Q: A lone tryptophan sits in a loop at the site on this target, a response regulator with CheY-like receiver, AAA-type ATPase and DNA-binding domains from Candidatus Nitrososphaera evergladensis, possibly shown only in part.

The target is: MVTRAPRRTAFQGRPRLLVVDDEEDILDVIEEMLKSNNPPIQVDTFTDPERALKHFRDKREGYYSVVLSDVRMPRMSGFVFAREIRNLSHKVKIIMMSAFEMNKNEFDSVWPMLHISEFVSKPFTRDQLVRAVTKYMDMGDTSATAGKDDESMYLS

The starting 65-residue minibinder is: MTREERKEDIEFYLYQVKELVLEPAPEASEEERKENKENFKKLIERYRKELGVEEFEKLEKKLKL

Backbone model:
């Protein structure tokens, strides 16, 4: 059985997370933490927020349940990235990673329409990351993803 | 986090928020723009209290807040 391209209407209930952080080592750690979870959490990682945005735009609504973005990134900050994601989807949950301690209530007063679900402090533990992500993911189907050849072929 | 790293993060944050509040999407209403500016002023006061008047005044001039 061959799965269709992601922009098809058939969403197989594989919860997916989009992660953006310009530090590749951080993405490697996040990927390991999430894929070693039981059940594993499927993740697409990007160091470049512009490429992440294009990829997000090419997917149908609901393909990603959660977007996890670093705040401080070159050329396009996580705040600008979150704004662009929100312009494309009202439903996706957005979590920001920051070494900068944020007051969510104050941030929400400045930009309520952005609807940031949570700020996760860096550094974080596996438990902190998994708890934050799973709190907001659509858990309707937690089965392992099938037919993920393209992702598994490129994992390091 | 060092005190200097904290100041740099606050500067970065306020610069980004200024860009997003002062240059809203073309479809933003005048009422939305006014509300965003008022909320940004409240955010400025939060960091003025954190950094202190003297240090924040330097930042305020640098960012043209």
């Amino acid at each position: 059985m061959v799965t269709r391209a992601p922009r098809r209407t058939a969403f197989q209930g594989r919860p997916r997370l989009l992660v953006v952080d310009d530090e590749e080592d951080i993405l490697d750690v996040i990927e390991e933490m999430l894929k070693s979870n039981n059940p594993p959490i499927q993740v697409d990682t990007f160091t470049d927020p512009e490429r992440a945005l294009k990829h997000f735009r090419d997917k149908r609504e609901g393909y990603y349940s959660v977007v996890l973005s670093d705040v401080r990134m070159p050329r396009m900050s996580g705040f600008v990235f979150a704004r662009e994601i929100r312009n494309l989807s009202h439903k996706v949950k957005i979590i920001m990673m920051s070494a900068f301690e944020m007051n969510k209530n104050e941030f929400d007063s400045v930009w309520p329409m952005l609807h940031i679900s949570e700020f996760v402090s860096k550094p974080f533990t596996r438990d902190q990351l998994v708890r934050a992500v799973t709190k907001y993911m659509d858990m309707g189907d937690t089965s392992a993803t099938a037919g993920k050849d393209d992702e598994s072929m490129y994992l390091s | 986090m060092t005190r200097e790293e904290r100041k740099e993060d606050i500067e970065f944050y306020l610069y980004q928020v200024k860009e997003l509040v002062l240059e809203p999407a073309p479809e933003a209403s005048e009422e939305e723009r006014k509300e965003n500016k008022e909320n940004f002023k409240k955010l400025i006061e939060r960091y003025r209290k954190e950094l202190g008047v003297e240090e924040f005044e330097k930042l305020e001039k640098k960012l043209k807040l």

How do they meet?

A: Every structure and binding effect here is computed, not measured. The binder's first helix lies along the target's F100, F79 and W111, and its second along the target's E106 and V110. Replacements are always in the binder, each step starting from the incumbent, the best design so far.

Q: Does Y13D, in the first helix, retain, exceed or fall short of the starting design's binding?

A: It is predicted to fall far short. Y13 nestles among the target's F79, F100, M102 and F107; with aspartate, no reliable pose emerges. A small charged group probably cannot replace a ring in such greasy surroundings.

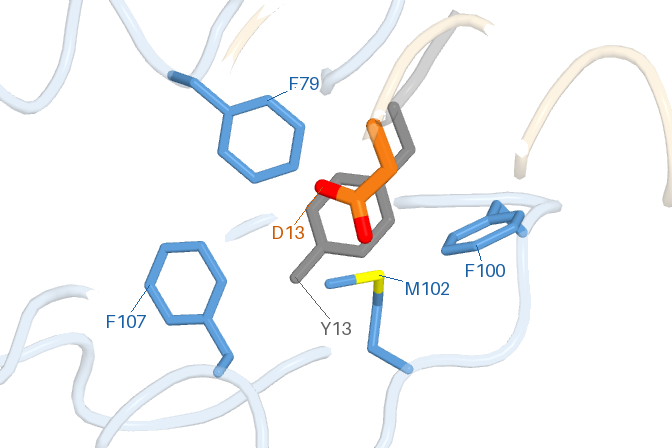
Y13D overlaid on the earlier pose by the target's F79, F100, M102 and F107, with the old side chain gray, the new orange and the target blue. In every panel, a dashed line is a polar contact in that particular model; some don't hold up in repeat predictions, and the text doesn't count them.

Q: What is the effect of D9I with Y47D, one in each interface helix?

A: Very unfavourable, as modelled. D9 forms a salt bridge with the target's R72, and both original residues touch its F100. The variant's placement is uncertain, and neither replacement can be singled out.

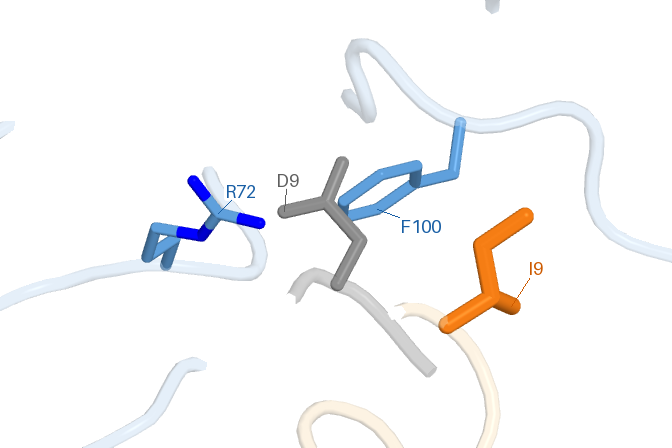
D9I beside the target's R72 and F100.

Q: Is L20Y, late in the first helix, an improvement or a regression?

A: A large predicted improvement, and the new incumbent. Leucine touches the target's F79, R83 and W111; tyrosine keeps W111 and reaches V80. Its longer, hydroxyl-tipped ring may fit this partly polar edge better.

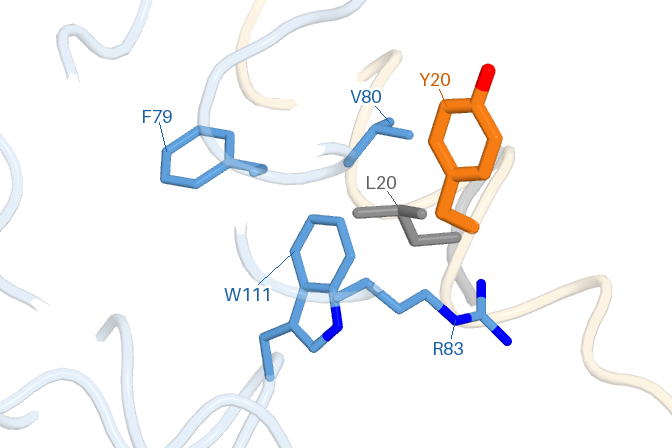
L20Y with the target's F79, V80, R83 and W111.

Q: How does Y13V with Y20F and E27R rank?

A: Far below the incumbent in predicted binding. The binder shifts: V13 touches the target's F100 instead of F79, M102 and F107, while F20 only grazes R83 and M113. Position 27, in a loop, makes no lasting contact either way, so altering the tyrosines is the likelier cause.

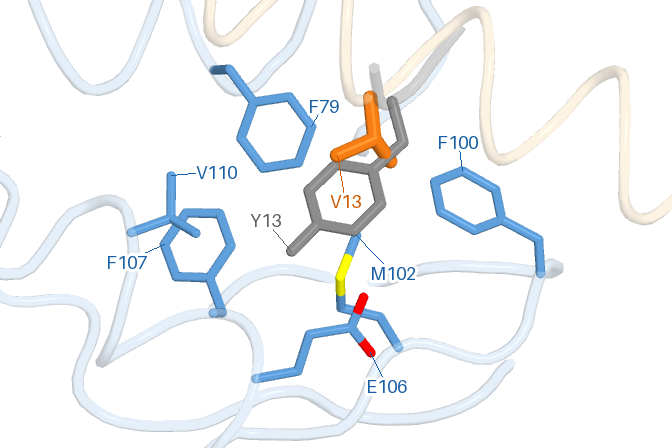
Y13V among the target's F79, F100, M102 and F107.

Q: Will L43V with Y47F, both in the second helix, bind worse?

A: Yes, much worse, by prediction. The shorter V43 keeps the target's E106 but loses V110. F47 trades a glancing touch on E106 for packing on F100, and the binder's V21 picks up V110, apparently without compensating.

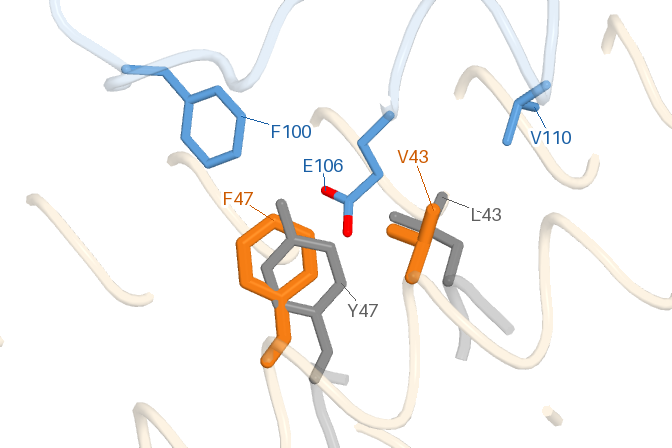
L43V and Y47F near the target's F100, E106 and V110.

Q: Does V17T with K58D retain, exceed or fall short of the incumbent's binding?

A: It exceeds it in the prediction, and both replacements carry forward. In the first helix, V17 rests on the target's V110; threonine, similar in shape but bearing a hydroxyl, packs against W111 and hydrogen-bonds to it. The binder's Y13 also gains V110, and Y20 gains R83. Position 58, in the third helix, stays clear of the target, making T17 the likelier, though unproven, contributor.

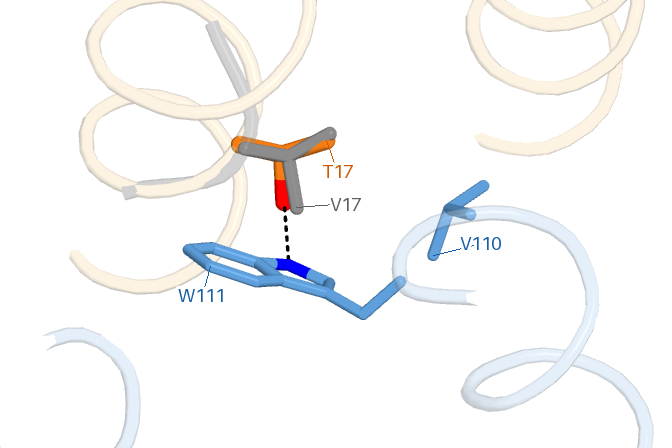
V17T beside the target's V110 and W111.

Q: How does R46H with Y47F, in the second helix, affect binding?

A: It is expected to suffer badly. R46 makes a salt bridge to the target's E106, which Y47 merely brushes, and the variant has no dependable pose. Histidine, shorter and mostly uncharged, would be a poor partner for glutamate, but F47 may share the blame.

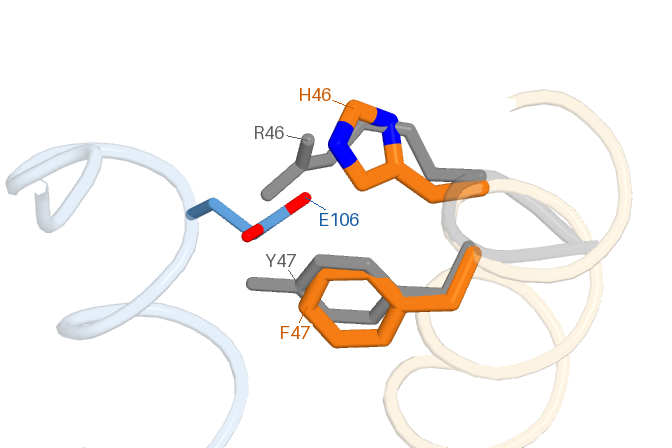
R46H and Y47F overlaid on the earlier pose by the target's E106.

Q: Is Q16E, in the first helix, an improvement or a regression?

A: Neither; it is predicted to perform on par, so Q16 stays. Glutamate packs less against the target's S77 but preserves the hydrogen bond to it and the contact with F79, which may be what matters.

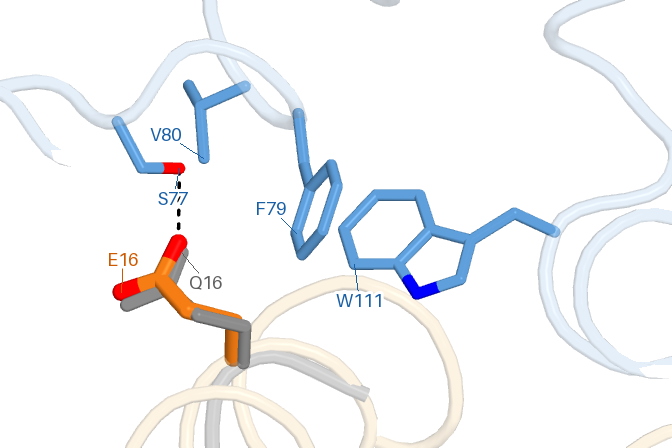
Q16E with the target's S77 and F79.

Q: Where does D9L with V21I, both in the first helix, rank?

A: Far below the incumbent, as computed. L9 gives up the salt bridge to the target's R72 and lies on F100 and M102. I21 keeps the target's W111 but loses M113. The binder's N39 also loses its hydrogen bond to the target's S109 backbone, and new contacts, including a salt bridge from the binder's R6 to the target's E106, seem not to repay these losses.

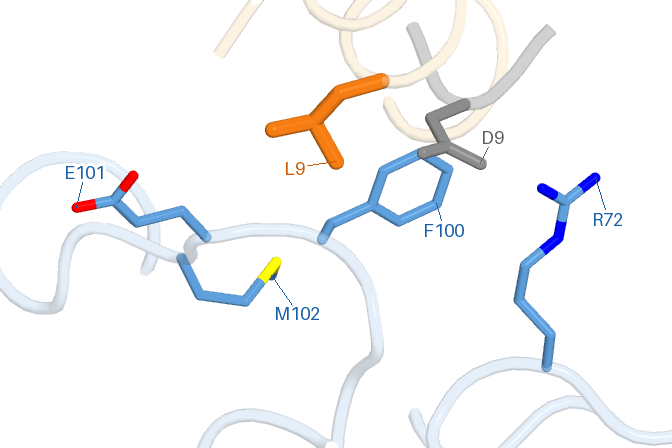
D9L near the target's R72, F100 and M102.

Q: Is D9F with R46K going to bind worse?

A: No, better, the prediction says, and this becomes the incumbent. F9 gives up the salt bridge but spreads across the target's V71, R72, F100 and M102, while K46 maintains the bridge to E106. The broad ring plausibly covers this patch better than aspartate or leucine, though its effect is not isolated.

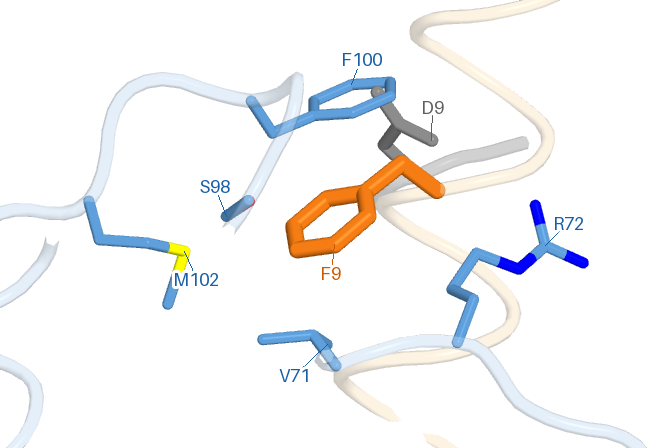
D9F among the target's V71, R72, F100 and M102.

Q: Does F12V with Y13Q, in the first helix, match the incumbent?

A: It falls far short in predicted binding. F12 covers the target's V71, R72, S77 and F79, and Y13 its F79, M102, F107 and V110. Removing both rings probably strips the interface's hydrophobic centre, and no convincing pose remains.

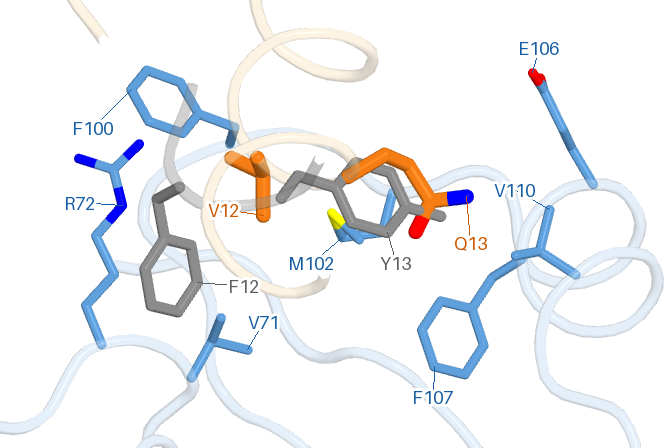
F12V and Y13Q near the target's V71, R72, M102 and F107.

Q: What effect do F9R, Y20F and L43R have together?

A: A strongly unfavourable one is predicted. The variant cannot be placed with confidence. Arginine would put charge near the target's R72 at position 9 and against its nonpolar V110 at position 43, while F20 alters the ring lying on V80, R83 and W111. Any of these could be responsible.

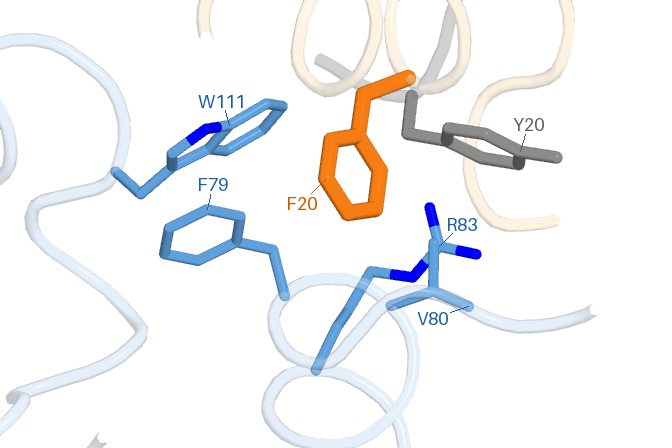
Y20F with the target's V80, R83 and W111.

Q: Is E8D with Y13D an improvement or a regression?

A: A large predicted regression. E8, in the first helix, hardly reaches the target's R72, whereas Y13 sits against its F79, M102, F107 and V110. The pose is unreliable, as with Y13D alone, which probably suffices to explain it.

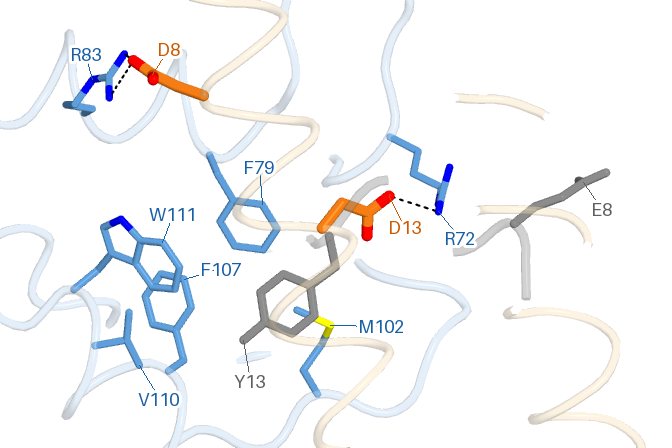
E8D and Y13D near the target's R72, F79, M102 and F107.

Q: How should Y20M with Y47F be ranked?

A: Far below the incumbent, as modelled. Like tyrosine, M20 touches the target's V80 and W111 and makes a backbone hydrogen bond to R83; it also reaches F79 and L114. But the binder shifts, its M1 and R6 leave the target's F100 as its E8 and F12 arrive there, and F47 has no steady partner. The contacts do not clearly explain so large a drop.

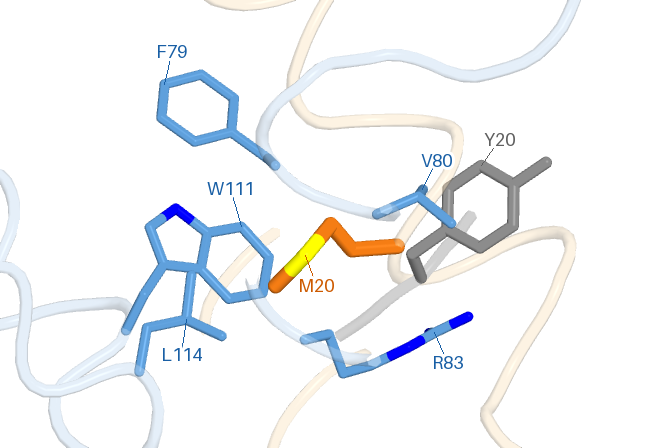
Y20M among the target's F79, V80, R83, W111 and L114.

Q: Will Y20F with Y47F bind worse?

A: Yes, far worse, by prediction, although only hydroxyls are removed. F20 leaves the target's V80 and R83 for M113, keeping W111, and the binder's V21 loses both W111 and M113. F47 loses the faint touch on the target's E106. The hydroxyl at position 20 may help seat the ring, but Y47F accompanies several losses and is never seen alone.

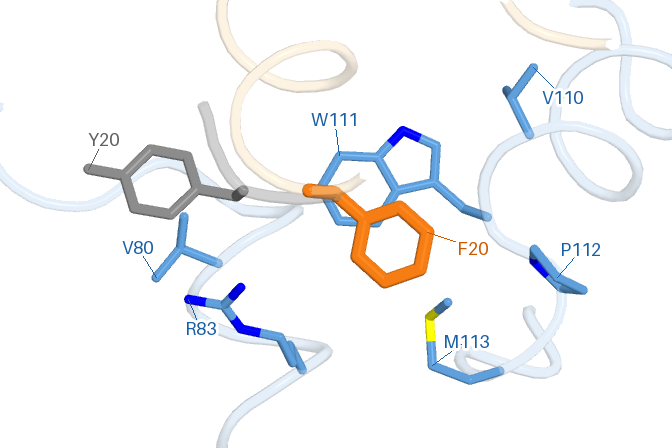
Y20F near the target's V80, R83, W111 and M113.

Q: Does E5Q with F40E retain the incumbent's binding?

A: It is predicted to fall far short, with no trustworthy pose. E5, in the first helix, has no stable target contact, and F40, in the second, just skims the target's V110. Contacts explain little; a charge at position 40 might disrupt the binder's own core.

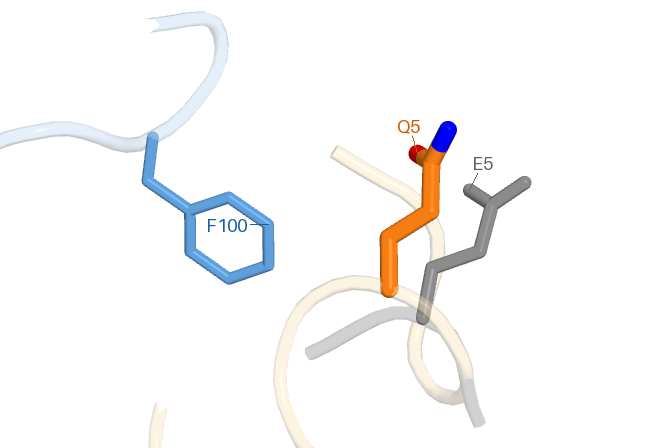
E5Q overlaid on the earlier pose near the target's F100.

Q: What is the effect of R6K with P24S and N36L?

A: Favourable: predicted binding improves, and all are kept. In the second helix, N36 scarcely meets the target's P112, whereas leucine packs on both V110 and P112. K6 stays on the target's F100, S24 in a loop grazes R83, and the binder's T17 takes over V110 from Y13. Leucine's nonpolar fit is a plausible cause, though not separable from the others.

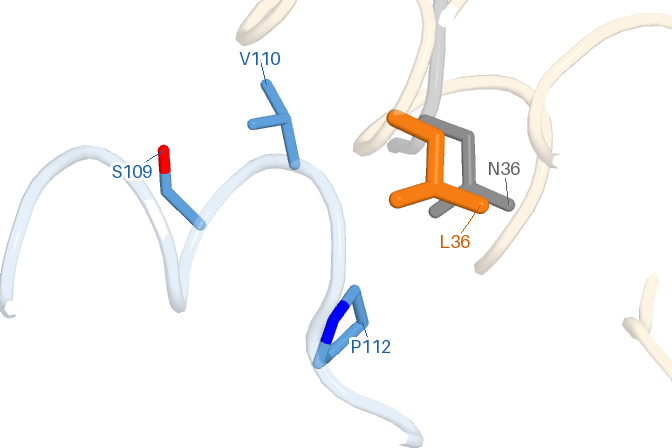
N36L beside the target's S109, V110 and P112.

Q: Which design is best overall?

A: This one, with R6K, D9F, V17T, L20Y, P24S, N36L, R46K and K58D. It is predicted to bind far better than the start, with a confidently modelled interface: MTREEKKEFIEFYLYQTKEYVLESAPEASEEERKELKENFKKLIEKYRKELGVEEFEDLEKKLKL

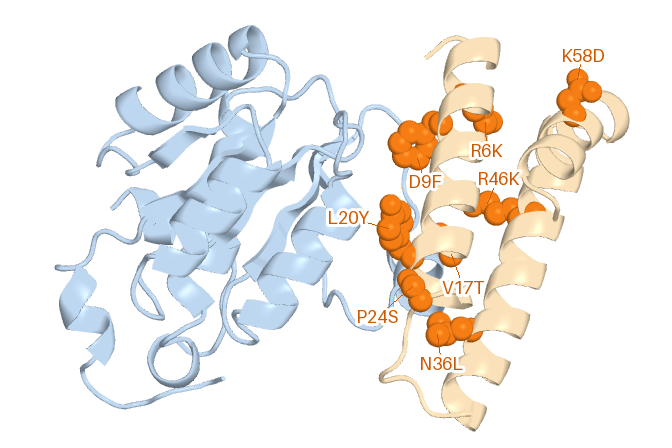
The final complex, target pale blue and binder pale orange, with side chains that differ from the start as orange spheres.

Q: What does this target want from a binder?

A: The predictions favour aromatics along the first helix: F9 and F12 over the target's V71 and R72, Y13 against its F79, M102 and F107, and Y20 at its V80 and W111. The single replacements argue most directly for Y13 and Y20. Between them, they favour a hydrogen-bonding glutamine or glutamate at 16 for the target's S77, and threonine at 17 for its W111.

On the second helix, they favour leucines at 36 and 43 around the target's V110, N39 at its S109 backbone, and a long positive side chain at 46 for its E106. They disfavour small or charged residues at 13 and, less certainly because those replacements come in combinations, charge at 40 or 43 and giving up tyrosine at 20 or 47.